Scientist: What is the target, and where does the binder sit?

Colleague: It is a GNAT family N-acetyltransferase from Microbacteriaceae. The site spans an exposed strand near its N-terminus and neighbouring helices. Every structure and binding outcome here is computed, not measured.

Scientist: The target sequence is MDEVTIRRASSADARALAVLKRAWSAISSSAADSSAADSSAADPPGAGAAGDVADEFAEDLAAWMHDRAGDVVAVIAERGTRPVGMGWLVAFERVPDVHARARRVGDLQSVFVVAEERGRGVGTAIVSALCAAADERGIPRLTVSSSVRAVTLYERAGFQRRDDVLERRMPGP

The starting 66-residue minibinder is MDKITVILKDEDGKTYEREVPRRDLSQLAAEPGLIIRVGDNGRIKLKLSKEEYEKIKKRLDELLKQ

Predicted structure:
């Protein structure tokens, strides 16, 4: 237990990945909820409490991963059996060009390390594993939408800032 | 700084240790079944078959000649 292991995940890891997705959401919700409500129900669902407790999100995630194994790579970081980090590569195909018919791009998503494991290279290992997966699959271009705090992580991995990326959000009512 | 310590270890316990630029780590982690180990001191360990060890060591030697 003196190491964190990083490995490729599959749909069999969906319960562990669901724990991490919920931890990610709880941090985002806590920031959003700080003005509105005390979070007395902030406990994540008890993973493995009965060993077979239904987890609809984990089941949906498993099916989603299974159906997209050719275009999605998940990486999980664990200390012993405890999930402590994750990251995702999502590949998609761009419109064919006159001189390049197969035009895949990859996007890094949901790169996350629990607070107690930050600052010791786990994020670097996750990003490196995702980049290696992209390279193996011949995906020549990766993007990521980064929080301000994580920009250095990606820049150290070789990502470069671009000032010509634009985002449009659908207007609200 | 922008480097991280990488330790390769083969199944016989042979080791190879180098400082590797973080941007080059992806060139070491190409195998789908590879397990990357991160120690509490931030060092990266790769446990490799003999064949993988020689392949990755050669790649590291080439990278670090720059």
């Amino acid at each position: 237990m003196d190491e964190v292991t990083i490995r490729r995940a599959s749909s069999a890891d969906a319960r562990a990945l669901a724990v991490l997705k919920r931890a990610w959401s709880a941090i985002s919700s806590s920031a959003a909820d700080s003005s509105a409500a005390d979070s007395s129900a902030a406990d994540p669902p008890g993973a493995g409490a009965a060993g077979d407790v239904a987890d609809e999100f984990a089941e949906d995630l498993a099916a989603w991963m299974h159906d997209r194994a050719g275009d999605v790579v998940a990486v999980i970081a664990e200390r012993g059996t405890r999930p402590v980090g994750m990251g995702w590569l999502v590949a998609f195909e761009r419109v064919p060009d006159v001189h390049a018919r197969a035009r895949r791009v990859g996007d890094l998503q949901s790169v996350f390390v629990v607070a107690e494991e930050r600052g010791r290279g786990v994020g670097t290992a996750i990003v490196s594993a995702l980049c290696a997966a992209a390279d193996e699959r011949g995906i020549p271009r990766l993007t990521v939408s980064s929080s301000v705090r994580a920009v250095t992580l990606y820049e150290r991995a070789g990502f470069q800032r671009r000032d010509d990326v634009l985002e449009r959000r659908m207007p609200g009512p | 700084m922008d480097k991280i310590t990488v330790i390769l270890k083969d199944e016989d316990g042979k080791t190879y240790e180098r400082e590797v630029p973080r941007r080059d780590l992806s060139q070491l982690a190409a195998e789908p079944g590879l397990i990357i180990r991160v120690g509490d001191n931030g060092r990266i360990k790769l446990k490799l078959s003999k064949e993988e060890y020689e392949k990755i060591k050669k790649r590291l030697d080439e990278l670090l000649k720059q």

Do arginine 22 to serine and arginine 23 to serine, in the binder's first helix, hurt binding?

Colleague: Yes, predicted binding falls sharply. Arg22 hydrogen-bonds to target Thr124 and rests against it and Arg156, which serine hardly reaches. Position 23 keeps its contacts, so lost bulk at 22 may be the larger problem.

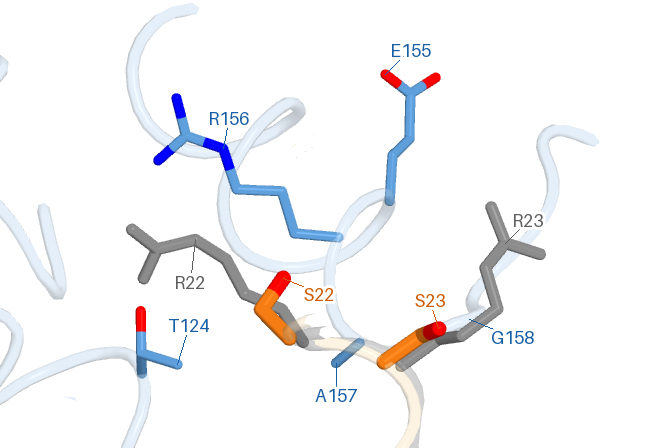
Serines 22 and 23 near target Thr124 and Arg156, with old side chains gray, new ones orange and target residues blue. Throughout, dashed lines are the polar contacts of just the one model drawn; some don't hold up in repeat predictions, and the text doesn't count them.

Scientist: Say whether proline 32 to lysine with glycine 39 to arginine raises binding.

Colleague: It doesn't; the prediction is far worse. Loop residue Pro32 lies against target Glu136, while strand residue Gly39 grazes Asp2, Glu3 and Arg120. The variant has no reliable placement, so the cause is unclear.

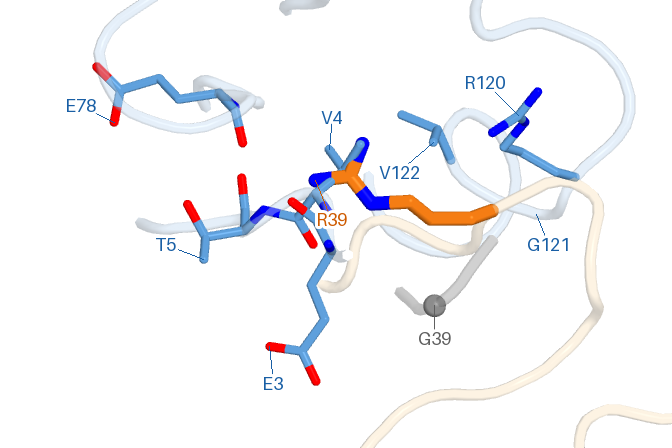
Glycine 39 to arginine, overlaid on the earlier pose, near target Glu3 and Arg120.

Scientist: Would aspartate 40 to asparagine make the binder better?

Colleague: Probably not; it looks worse. This loop aspartate forms salt bridges with target Arg79 and Arg120. Neutral asparagine manages only a hydrogen bond to Arg79, suggesting the charge helps.

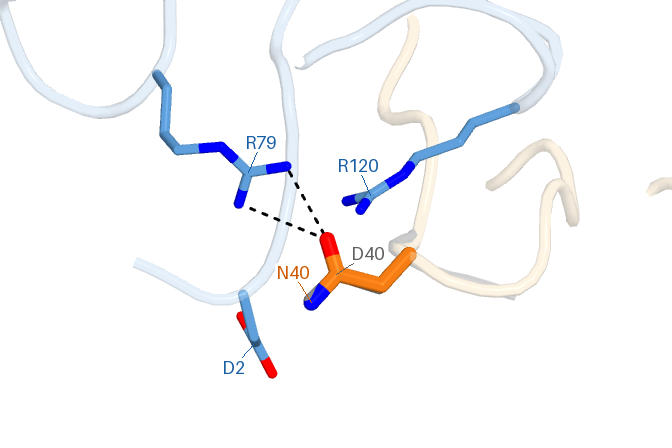
Aspartate 40 to asparagine beside target Arg79 and Arg120.

Scientist: Assuming a variant with leucine 34 to alanine and aspartate 40 to glutamine were built, would it beat the baseline?

Colleague: Probably not; it would fall far short, with no dependable binding pose. Loop residue Leu34 only brushes target Ile6 and Arg7, while glutamine removes the charge that pairs with Arg79 and Arg120. Either substitution could contribute.

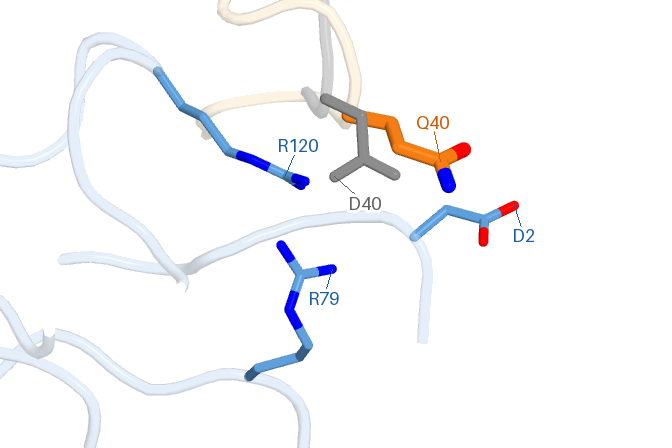
Aspartate 40 to glutamine near target Arg79 and Arg120.

Scientist: Hypothetically, would arginine 23 to lysine with leucine 25 to phenylalanine make binding worse or better?

Colleague: Worse, in the model. Lys23 keeps the backbone hydrogen bond to target Arg156 but loses contact with Ala157. Phe25 presses on Ser128, which leucine only skims, yet binder Ser26 leaves Cys131 and Ala132. The ring may displace the helix.

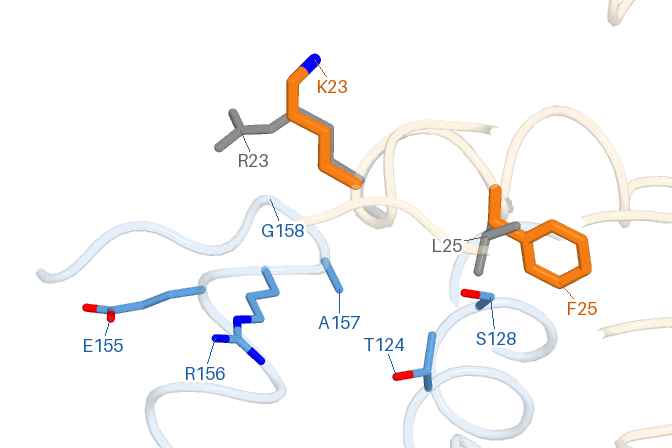
Lysine 23 and phenylalanine 25 near target Ser128, Arg156 and Ala157.

Scientist: If we make leucine 34 to alanine alone, do we lose affinity?

Colleague: Yes, predicted affinity falls. Only a faint touch on target Arg7 disappears, which explains little. Leucine may support the binder's own loop.

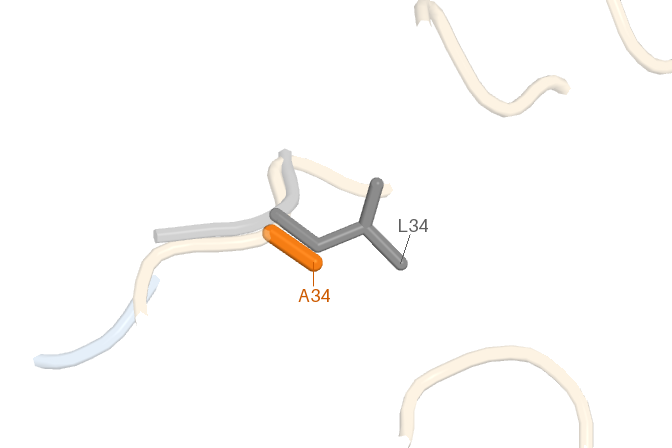
Leucine 34 to alanine, with no target residue close enough to draw.

Scientist: Does arginine 22 to isoleucine hurt binding?

Colleague: No, it is predicted to help, and this becomes the baseline. Isoleucine gives up the hydrogen bond but still packs against target Thr124 and Arg156, without putting a positive charge beside that arginine. Unlike serine, it plausibly relieves repulsion while keeping bulk. Binder Leu25 also replaces Ser26 in packing against target Ser128.

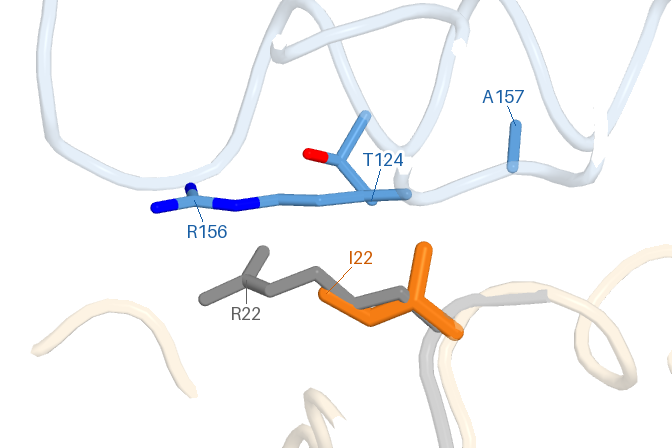
Arginine 22 to isoleucine beside target Thr124 and Arg156.

Scientist: Say whether alanine 30 to glutamine with aspartate 40 to asparagine raises binding.

Colleague: It does in the prediction, and both carry forward. Loop residue Ala30 scarcely reaches the target, whereas Gln30 lies against Ala132 and gains a backbone-mediated hydrogen bond with Arg8. Asn40 again trades its salt bridges for a hydrogen bond to Arg79. That hurt earlier, so Gln30 is the likelier benefit, though no variant isolates it.

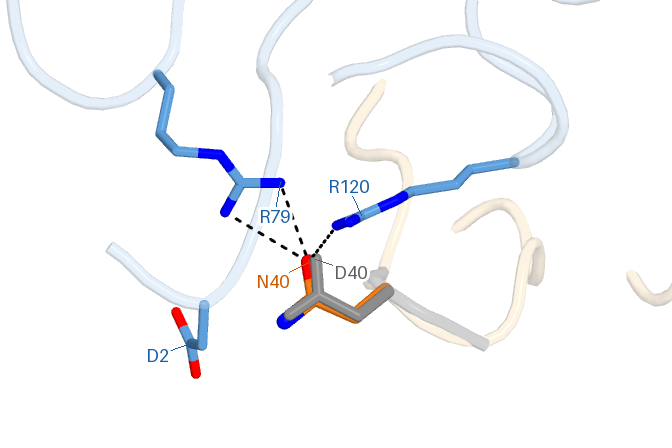
Aspartate 40 to asparagine near target Asp2, Arg79 and Arg120.

Scientist: Would serine 26 to threonine with isoleucine 36 to methionine improve the binder?

Colleague: Probably not; it looks worse. Thr26 loses serine's hydrogen bonds to target Ser128 and Asp135. Met36 keeps the strand pairing with Ile6 and adds packing on Ile6, Ala125 and Ala129, while binder Pro32 leaves Glu136. The extra packing apparently doesn't repay the losses.

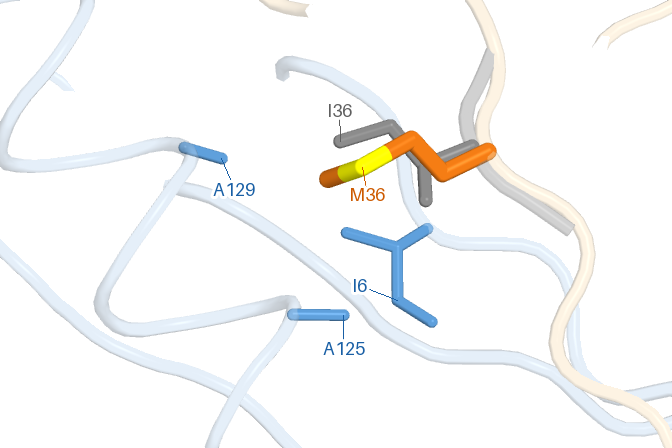
Isoleucine 36 to methionine among target Ile6, Ala125 and Ala129.

Scientist: Assuming the leucine 25 to glutamine variant were built, would it beat the baseline?

Colleague: Probably not; it is expected to be far weaker. Leu25 sits against target Ser128, and with glutamine no convincing complex emerges. A polar amide may be a poor replacement for that nonpolar packing.

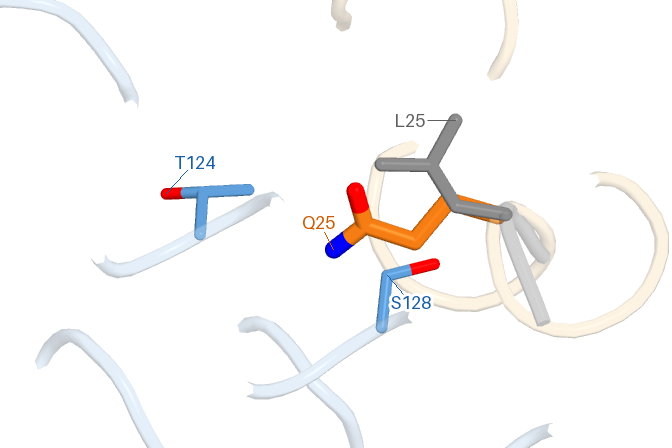
Leucine 25 to glutamine near target Thr124 and Ser128.

Scientist: Hypothetically, would methionine 1 to serine with alanine 29 to phenylalanine make binding worse or better?

Colleague: Better, by prediction, so both join the baseline. Position 1 makes no lasting target contact either way. Loop residue Ala29 just grazes target Ala132, whereas Phe29 covers Ser128 and Ala129, small residues that leave room for a ring. That probably outweighs losing a few contacts, including binder Ser26's hydrogen bond to Ser128, though the substitutions aren't separated.

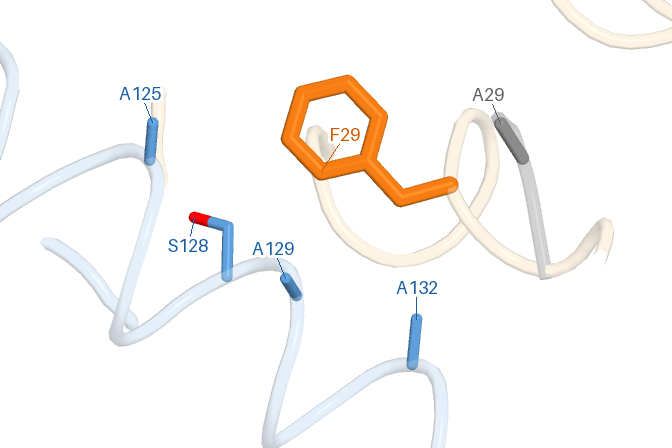
Alanine 29 to phenylalanine beside target Ser128 and Ala129.

Scientist: If we make leucine 25 to tyrosine, do we lose affinity?

Colleague: Yes, computed affinity drops steeply. Tyrosine still meets target Ser128, but binder Phe29 loses Ala129, Arg37 loses Thr5 and Val38 loses Gly121. The larger side chain seems to unseat the wider interface.

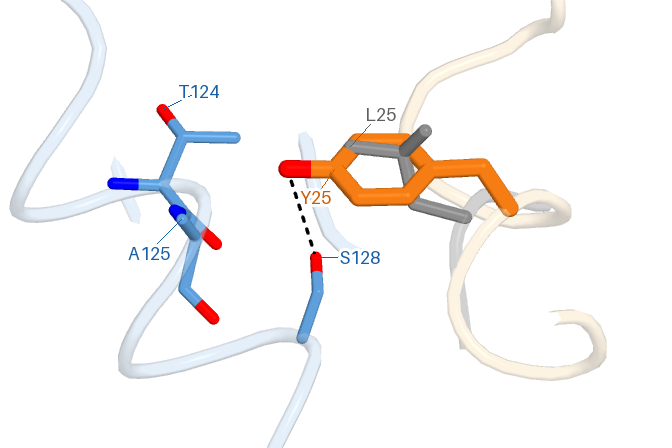
Leucine 25 to tyrosine near target Thr124, Ala125 and Ser128.

Scientist: Does leucine 25 to threonine with glycine 42 to tryptophan hurt binding?

Colleague: Yes, severely in the model, which finds no trustworthy pose. Threonine offers less nonpolar surface to target Ser128, and strand residue Gly42, lightly touching Arg120, may lack room for tryptophan.

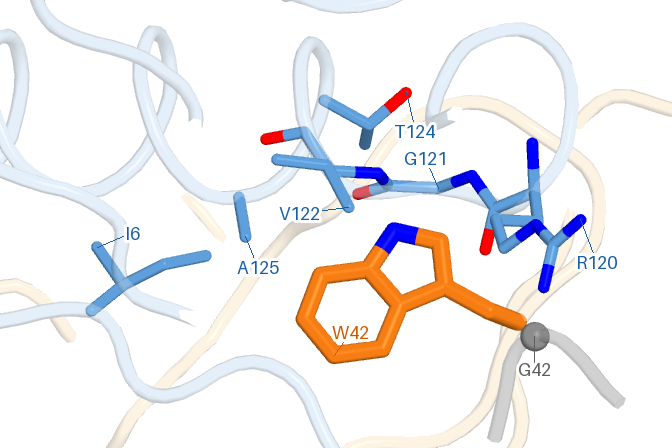
Glycine 42 to tryptophan, overlaid on the earlier pose, near target Arg120, Gly121 and Val122.

Scientist: Say whether proline 32 to leucine with isoleucine 36 to valine raises binding.

Colleague: It doesn't; predicted binding drops. Leu32, like proline here, only skims target Glu136. Shorter Val36 keeps its backbone bond to Ile6 but stops packing against it. Binder Glu31 gains a hydrogen bond with Glu136, but Gln30, Arg37 and Asn40 each lose a contact, suggesting a looser fit.

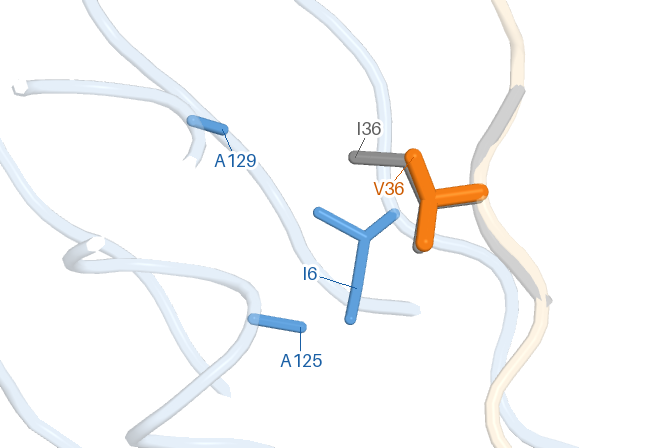
Isoleucine 36 to valine near target Ile6, Ala125 and Ala129.

Scientist: Would leucine 25 to proline with glycine 42 to phenylalanine make the binder better?

Colleague: Probably not; it looks much worse, and its position on the target is uncertain. Proline could disrupt the helix facing target Ser128, and phenylalanine could crowd Arg120.

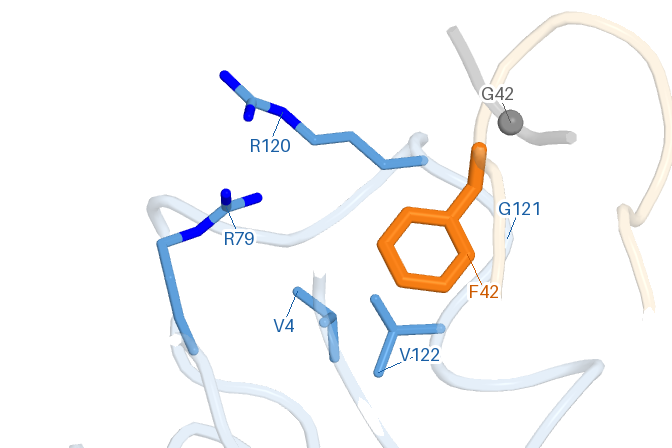
Glycine 42 to phenylalanine near target Arg79, Arg120 and Gly121.

Scientist: Assuming a variant with proline 32 to tyrosine and isoleucine 36 to tryptophan were built, would it beat the baseline?

Colleague: Probably not; it is predicted to trail badly. Tyr32 makes no steady target contact. Trp36 keeps the strand pairing and reaches target Ala125, Ser128 and Ala129, but binder Phe29 loses the latter two. The rings may compete for one patch.

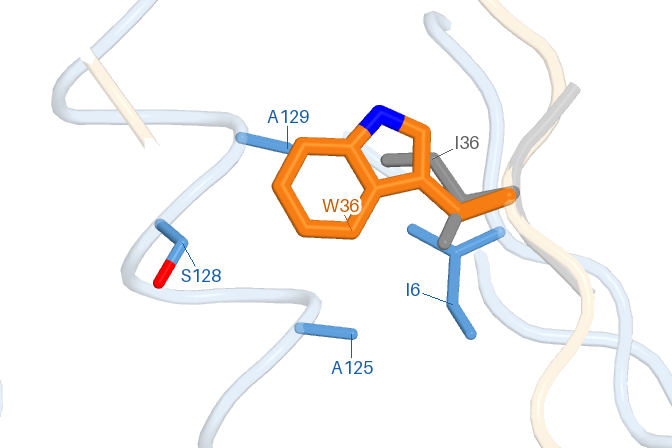
Isoleucine 36 to tryptophan near target Ala125, Ser128 and Ala129.

Scientist: Which design is best overall?

Colleague: The one carrying Ser1, Ile22, Phe29, Gln30 and Asn40, with a confidently modelled interface and far better predicted binding than the start: SDKITVILKDEDGKTYEREVPIRDLSQLFQEPGLIIRVGNNGRIKLKLSKEEYEKIKKRLDELLKQ

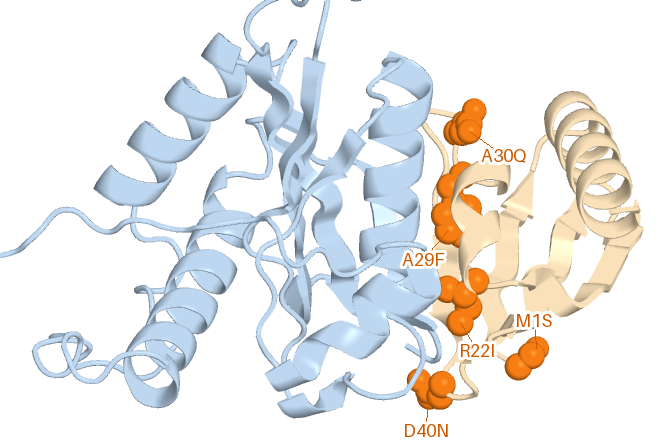
The final complex, with target pale blue, binder pale orange and substituted side chains as orange spheres.

Scientist: So what does this target want?

Colleague: The predictions favor backbone pairing of binder Ile36 and Val38 with target Ile6 and Val4, and of binder Arg23 with target Arg156. Along the helices, they favor an uncharged, branched side chain at 22, leucine at 25, serine at 26, an aromatic ring at 29 and probably glutamine at 30.

Around the edges, binder Asp2 pairs with target Arg156, and binder Arg37 and Lys45 with target Glu3. Position 40 offers a polar partner to target Arg79 and Arg120, and aspartate wins the only direct comparison there.

The predictions argue against positive charge at 22, shrinking Leu34 or replacing Leu25. Replacing Pro32, resizing Ile36 and enlarging Gly39 or Gly42 also look unfavorable, though those substitutions appear only in pairs.